Client: A lysine on a helix of the target is surrounded by loops from both antibody chains. The target is an Amphi-Trp domain-containing protein from Fundidesulfovibrio, and the binder is an antibody Fv.

Target sequence: MSDKTVLLDVEETMLRYDAAVALRKLADDLAQGTLPSAEGGVAVGETLKVEMKGKVKPKDAGVKGSLKVELSWRT

Starting design: VH: EVQLVQSGAEVKKPGSSVKVSCKASGGTSRNYVISWVRQAPGQGLEWMGGILMIFGRANYAQKFQGRVTITADESTSTAYMELSSLRSEDTAVYYCARRLYLLPLINSWGQGTLVTVSS VL: NFMLTQPHSVSESPGKTVTISCTRSSGSIEYYGVYWYQQRPGSAPTTVIYRESGRLSGVPDRFSGSIDSSSNSASLTISGLKTEDEADYYCQSGNTRTDLIVFGGGTKLTVL

The predicted pose of the binder on its target:
Amino acid sequence: MSDKTVLLDVEETMLRYDAAVALRKLADDLAQGTLPSAEGGVAVGETLKVEMKGKVKPKDAGVKGSLKVELSWRT
Amino acid sequence: EVQLVQSGAEVKKPGSSVKVSCKASGGTSRNYVISWVRQAPGQGLEWMGGILMIFGRANYAQKFQGRVTITADESTSTAYMELSSLRSEDTAVYYCARRLYLLPLINSWGQGTLVTVSS
Amino acid sequence: NFMLTQPHSVSESPGKTVTISCTRSSGSIEYYGVYWYQQRPGSAPTTVIYRESGRLSGVPDRFSGSIDSSSNSASLTISGLKTEDEADYYCQSGNTRTDLIVFGGGTKLTVL
């Protein structure tokens, strides 16, 4: 059984420009060093492991693309 | 598919308080904000504040700081807005509205609650 | 901490094109985003999601949005204007660092 606390869970269809706005908000939180929680904020580690993976592939009559970002830390 | 249902209209005397509820249903994201926006007769939309439902954390427009309290009951997906020390100029329709934490876009509006302040 | 400025009213004939502007006083409108809402008389606002790619539904194709970074403004454009488009239109933006939300003063669209 996992004792995880979920800080962020967003799944939405949005325009590309709105996705950029959402990412800027997340970047602002990250730069401030905390993510929102019930107790005001969870500290983000000073150093992060950063993984960014982008890919595209043919699918049906078009193209499927994705961009994944994973940031992890210990404090 | 997100739906916001507000409590009914209220008539209040000056100096009293009003508490309006907003029950949210539907949607896939857990990090959403219920915002409160009012509209006085013949006037535009005015943001009052909002609450991040998953954590019960509220923020307020400076104009309303000290008079408005926004709370949440996460178990029922219901937000509340309480406005105190009512005056006649607080007569307005009060809307709740849903947005994601990460995005200022409001993607659903409640039906509105008319609050009339008169003696 | 910032303002959004809209014209008070605009009018145009059915079948024509109208544009409603929204100018942000400080901070980049492109960075913070801008959103549009329609309010018909006696009704709650509804979200107008402008269409750029053809993937979003529920908003007619004749509604579109744009941003002009040089003037720090946004525009809502309605082509093929119909009498049912007669409403008040509000732009809205925010500040992601303070979580503030601001609405423009609103624009009354009259279709003659």

How do they fit together?

Consultant: All structures and binding outcomes here are computed, not measured. Numbering runs sequentially along each chain. That lysine, target K25, meets heavy-chain Y101 and L102 in CDR-H3 and light-chain T96 and D99 in CDR-L3. The heavy chain also reaches the target's loops around D9 and A38. Each variant is compared with the working design, the best so far.

Client: What happens with heavy-chain L102W and light-chain Y32V?

Consultant: Predicted binding is reduced, so the starting design stays. Heavy-chain L102 nestles against target L8, A22, K25 and L26, while light-chain Y32 only grazes target V21. Tryptophan may crowd the leucine's site, but the variant has no reliable modelled arrangement to check that against.

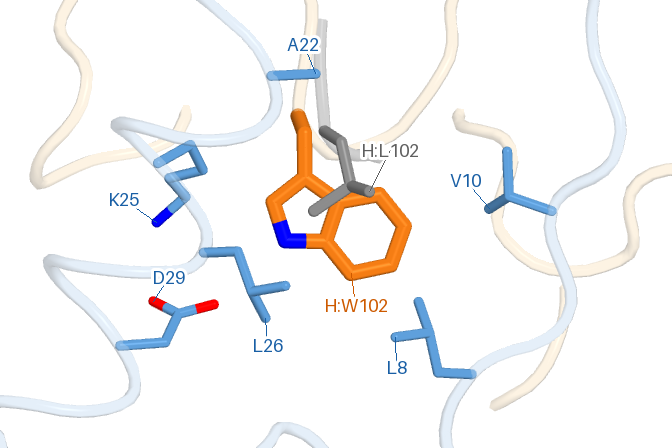
Heavy-chain L102W, with the old side chain gray, the new one orange, and target residues including L8, A22, K25 and L26 blue. These views use one predicted model apiece and draw its polar contacts as dashes; the text follows the consensus of the predictions, so the two can differ.

Client: And light-chain Y35H with E52F?

Consultant: This variant is expected to be a weaker binder and is dropped. Light-chain Y35 in CDR-L1 hydrogen-bonds to target D18, and light-chain E52 in CDR-L2 skims target L15 and Y17. The shorter histidine might miss the aspartate, though the complex is too uncertain to show new contacts.

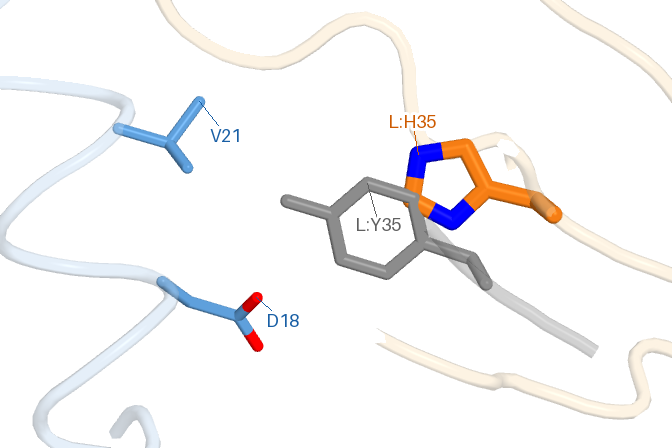
Light-chain Y35H beside target D18 and V21.

Client: What about heavy-chain L102Y with light-chain R97P?

Consultant: Predicted binding is essentially unchanged, and neither edit is kept. The tyrosine retains the leucine's packing and adds a hydrogen bond to target D29, but heavy-chain Y101 loses its bonds to target K25 and D29. The proline gives up the CDR-L3 arginine's salt bridge with target D28. Gains elsewhere, including a salt bridge from heavy-chain R98 to target E12, may compensate.

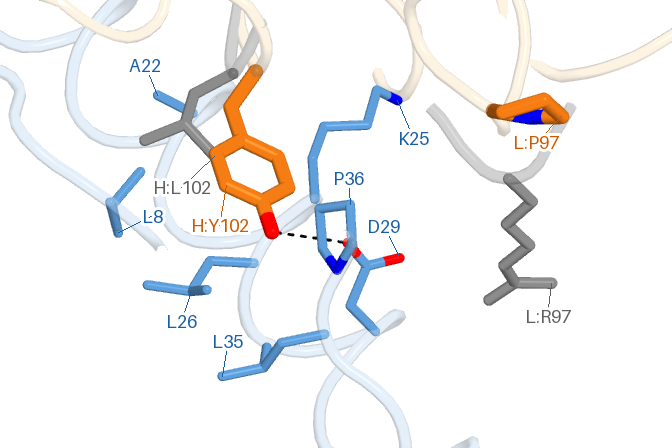
Heavy-chain L102Y and light-chain R97P, with target residues including K25, L26 and D29.

Client: How do heavy-chain L105H and light-chain R51P fare?

Consultant: They give a predicted gain, and both enter the working design. Heavy-chain 105 in CDR-H3 only brushes target D18 before and after. In CDR-L2, proline rests against target Y17, where arginine had no steady contact. Light-chain Y35 and I67 also close around that ring, and the light-chain V34 backbone hydrogen-bonds to it. Enclosing the tyrosine plausibly helps, although neither edit is tested alone.

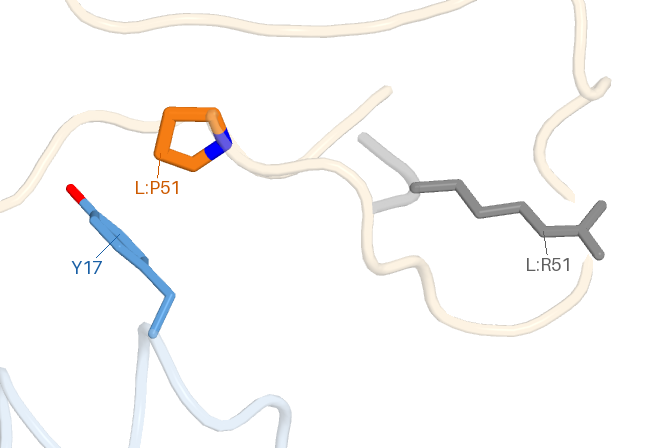
Light-chain R51P beside target Y17, with the old binder laid onto the new pose.

Client: What of heavy-chain L102Y with light-chain P51R?

Consultant: The pair is expected to reduce affinity and is set aside. The restored arginine still lies against target Y17. The new tyrosine bonds to target D29, while heavy-chain Y101 again loses its bonds to target K25 and D29, suggesting that the neighbouring tyrosines compete here.

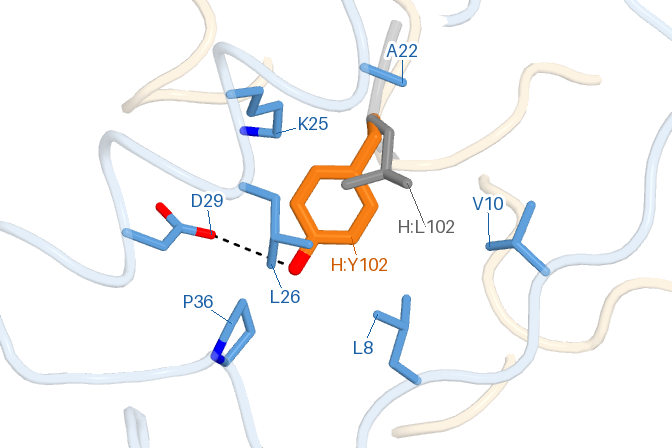
Heavy-chain L102Y among target residues including L8, K25, D29 and P36.

Client: And heavy-chain S29T with F55I?

Consultant: The variant is about level by the score, so the working design stands. In CDR-H1, threonine trades serine's hydrogen bond with target E12 for one to the target D9 backbone. In CDR-H2, phenylalanine covers target L7, P36, S37 and A38, whereas isoleucine meets target P36 and G40. Heavy-chain I54 picks up target A38, perhaps preserving enough nonpolar cover.

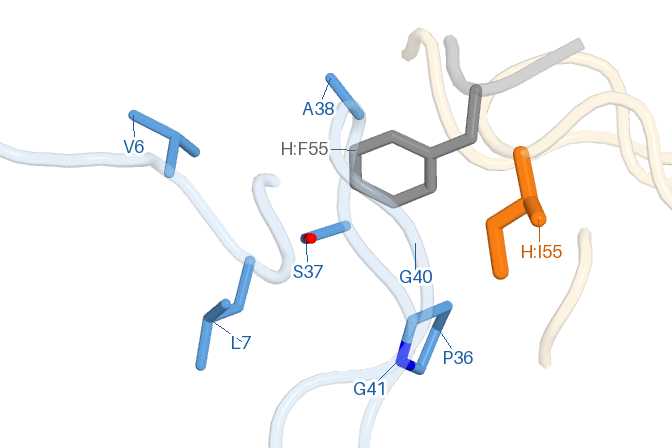
Heavy-chain F55I near target L7, P36, S37, A38 and G40.

Client: What comes of heavy-chain S29G and light-chain Y50K?

Consultant: Predicted affinity holds steady, and neither is adopted. Glycine loses the hydrogen bond to target E12. Lysine, at a framework position, keeps the tyrosine's contact with target L15 but not its packing or bond with target D18. These contacts may be dispensable, or offset by new ones such as a light-chain R97 backbone bond to target Q32.

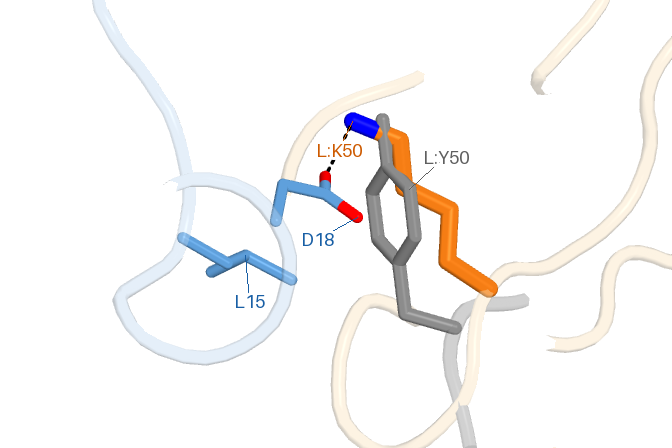
Light-chain Y50K beside target L15 and D18.

Client: How about heavy-chain L100N with L102Y?

Consultant: That is a predicted loss, so both leucines stay. Asparagine replaces packing against target E12 with a hydrogen bond, and tyrosine keeps the old leucine's neighbours. However, hydrogen bonds disappear from heavy-chain S29 to target E12, heavy-chain Y101 to target D29, and light-chain V34 to target Y17, which may outweigh the new bond.

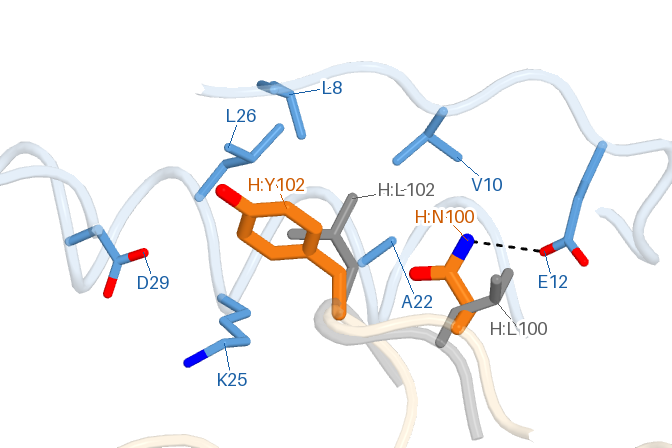
Heavy-chain L100N and L102Y, with target residues including E12, A22, K25 and D29.

Client: And heavy-chain S29F with L102Y?

Consultant: This variant is inferior by the score and is discarded. Phenylalanine lacks serine's hydroxyl and loses the bond to target E12. The tyrosine touches target V10, A22 and K25 but leaves L8 and L26, and heavy-chain N31 loses its bond to the target L7 backbone. The bulkier pair seems to seat less well.

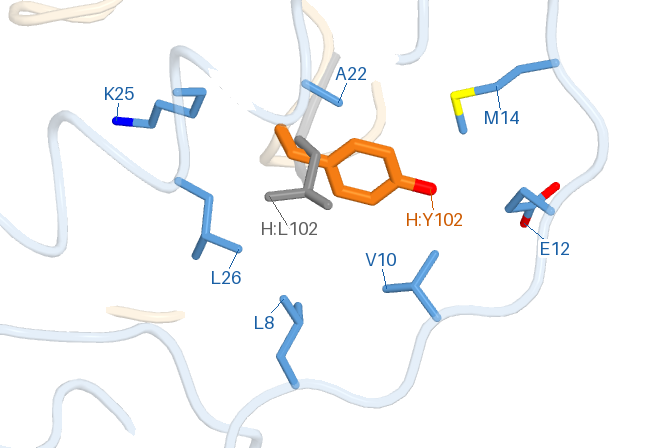
Heavy-chain L102Y amid target L8, V10, A22, K25 and L26.

Client: What do heavy-chain R57K and L102Y do?

Consultant: They reduce predicted binding and are not carried forward. The CDR-H2 lysine hydrogen-bonds to the backbone of target G40, where arginine simply packed. Tyrosine preserves the leucine's contacts, but heavy-chain Y101 loses its bonds to target K25 and D29, and heavy-chain L103 leaves target M14. The cost may lie in disturbing those neighbours.

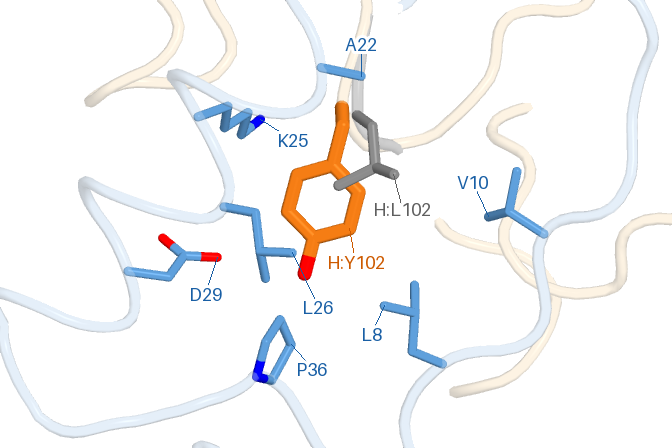
Heavy-chain L102Y with target L8, A22, K25, L26 and D29.

Client: What about heavy-chain L102F with light-chain P51R?

Consultant: A weaker binder is expected, so the working design remains. Phenylalanine keeps the leucine's partners and adds target V10. Arginine still touches target Y17, but the light-chain V34 backbone bond to that residue goes. Broader packing does not guarantee a predicted gain, and either edit could be responsible.

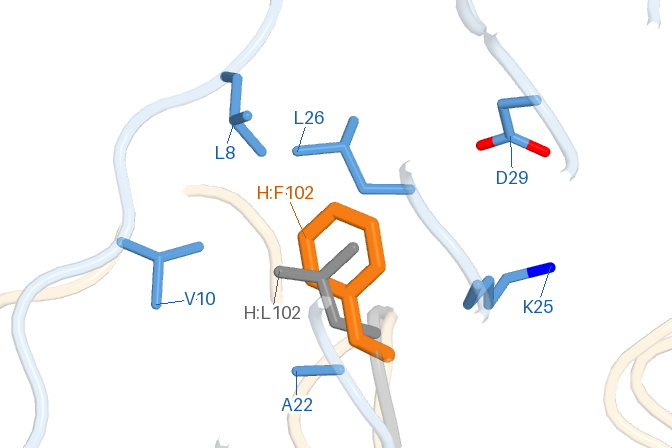
Heavy-chain L102F among target L8, V10, A22, K25 and L26.

Client: And light-chain Y31W with G33Y?

Consultant: There is no clear predicted change, and neither CDR-L1 edit stays. Light-chain Y31 lies against target R24 and hydrogen-bonds to target D28, whereas tryptophan here merely grazes target Y17. Light-chain 33 stays at the fringe of target Y17 and V21. New heavy-chain S29 contacts along target V10 to E12 may balance the losses.

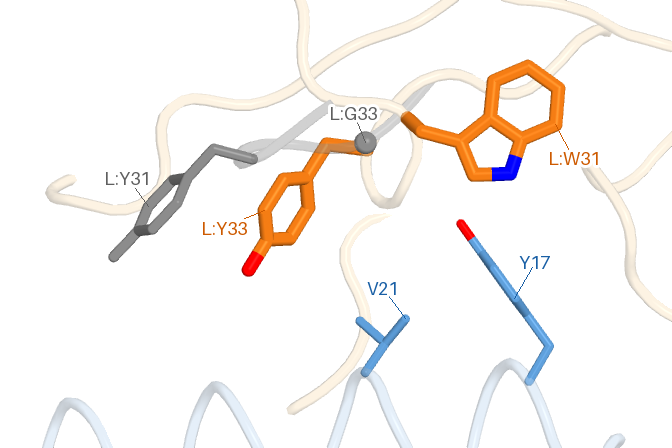
Light-chain Y31W and G33Y near target Y17 and V21, with the old binder laid onto the new pose.

Client: How does heavy-chain F55G with light-chain G33Q compare?

Consultant: It is expected to reduce affinity and is left behind. Glycine removes the ring covering target L7 and P36 to A38, leaving a faint touch on A38. Glutamine remains marginal to target Y17 and V21, and light-chain Y31 loses its packing against target R24. Lost nonpolar cover is a likely contributor.

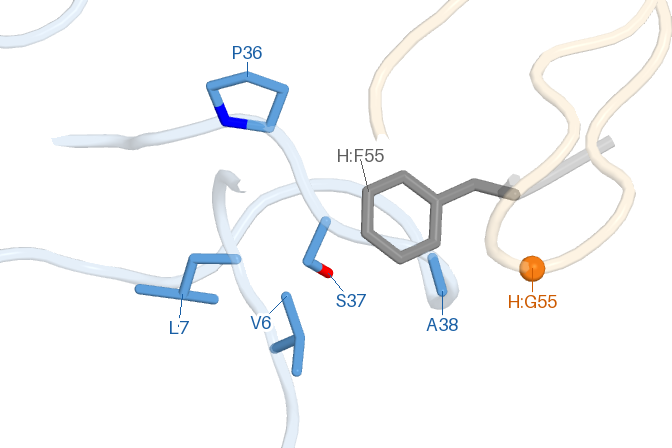
Heavy-chain F55G beside target V6, L7, P36, S37 and A38.

Client: What happens with heavy-chain R30N and N31W?

Consultant: Predicted binding is about the same, so neither is retained. Heavy-chain 30 loses only a glancing contact with target D9. At heavy-chain 31, asparagine's hydrogen bonds to the target L7 and D9 backbone give way to tryptophan packing along target L7 to V10. A broad ring may roughly repay the lost polar contacts.

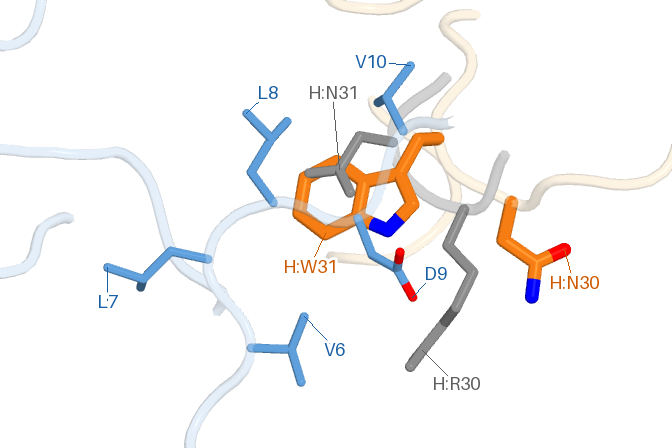
Heavy-chain R30N and N31W alongside target V6 to V10.

Client: And heavy-chain H105R with light-chain Y31W?

Consultant: This pair is expected to enhance affinity, and both join the working design. Where histidine hardly reached target D18, the longer, positively charged arginine forms a salt bridge. Tryptophan keeps the tyrosine's packing against target R24 and its hydrogen bond to target D28. The salt bridge is the likeliest explanation, though the edits come together.

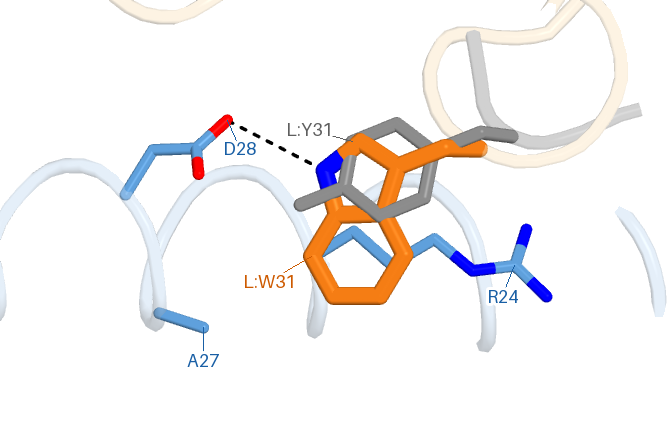
Light-chain Y31W beside target R24, A27 and D28.

Client: What about heavy-chain R57T with light-chain W31Y?

Consultant: Predicted binding is effectively unchanged, and the working design is kept. Threonine gives up arginine's contact with target G40 and just brushes target S37. Tyrosine holds target R24 and D28 much as tryptophan does, adding a backbone hydrogen bond to R24. Either ring appears to serve, which fits, without proving, a role for heavy-chain R105 in the previous gain.

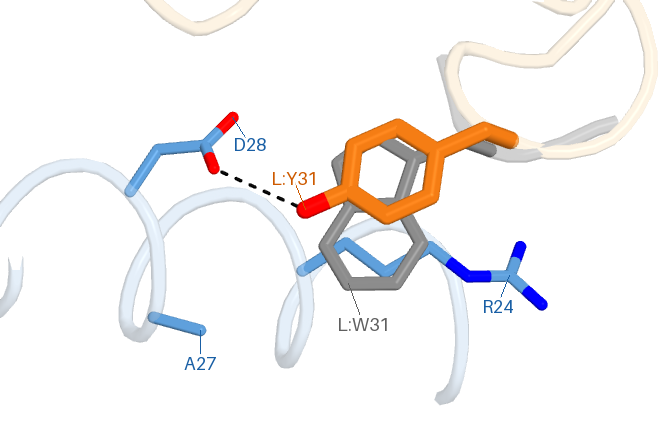
Light-chain W31Y beside target R24, A27 and D28.

Client: How do heavy-chain R30N and light-chain Y32N fare?

Consultant: The variant is expected to be a stronger binder and becomes the working design. Heavy-chain 30 skims target D9 before and after. Light-chain 32 keeps a faint contact with target V21 and loses one with target D28. These peripheral contacts do not explain the improvement.

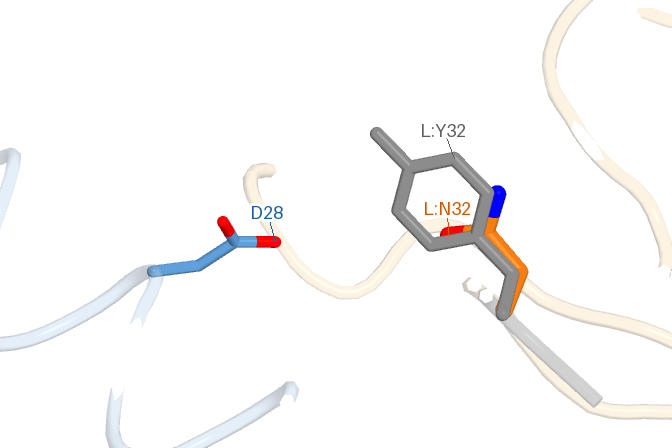
Light-chain Y32N near target D28.

Client: Which design comes out best overall?

Consultant: That one, carrying heavy-chain R30N and L105R and light-chain Y31W, Y32N and R51P relative to the start. It is far superior to the starting design by the score, and its interface is predicted with moderate confidence.

Final design: VH: EVQLVQSGAEVKKPGSSVKVSCKASGGTSNNYVISWVRQAPGQGLEWMGGILMIFGRANYAQKFQGRVTITADESTSTAYMELSSLRSEDTAVYYCARRLYLLPRINSWGQGTLVTVSS VL: NFMLTQPHSVSESPGKTVTISCTRSSGSIEWNGVYWYQQRPGSAPTTVIYPESGRLSGVPDRFSGSIDSSSNSASLTISGLKTEDEADYYCQSGNTRTDLIVFGGGTKLTVL

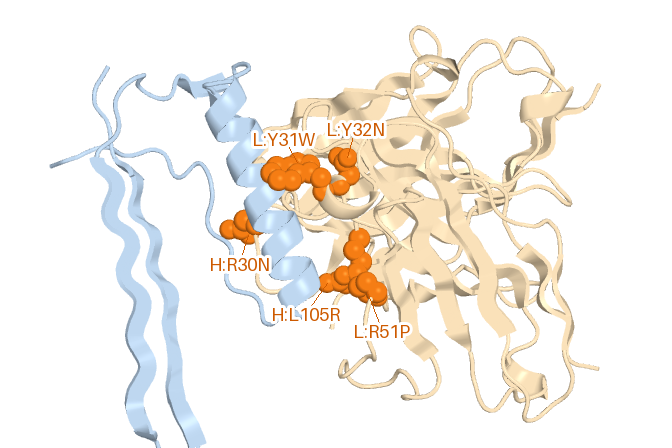
The whole final complex, with the target pale blue, the binder pale orange, and side chains that differ from the start as orange spheres.

Client: So what does this target want from a binder?

Consultant: The predictions favor compact nonpolar side chains at the centre: heavy-chain L102 against target L8, A22, K25 and L26, and heavy-chain L103 against target M14 and V21. Around them, they favor polar partners for the helix's charges. Heavy-chain Y101 bonds to target K25 and D29, light-chain D99 pairs with target K25, and heavy-chain R105 and light-chain Y35 engage target D18.

They also favor enclosing target Y17 with light-chain P51, Y35 and I67, and placing a hydrogen-bonding aromatic at light-chain 31 against target R24 and D28. Over the target's loops, heavy-chain 55 suits a substantial hydrophobic side chain, while heavy-chain 31 appears to accept either asparagine's hydrogen bonds or tryptophan's packing. Asparagines at heavy-chain 30 and light-chain 32 are favored together, for unclear reasons.

The predictions argue against glycine at heavy-chain 55, a return to arginine at light-chain 51, the light-chain Y35H and E52F pair, and aromatic rings at heavy-chain 102. Variants with those rings are at best level and usually inferior, often losing heavy-chain Y101's hydrogen bonds. Because every variant pairs its edits, each single-position preference remains an inference.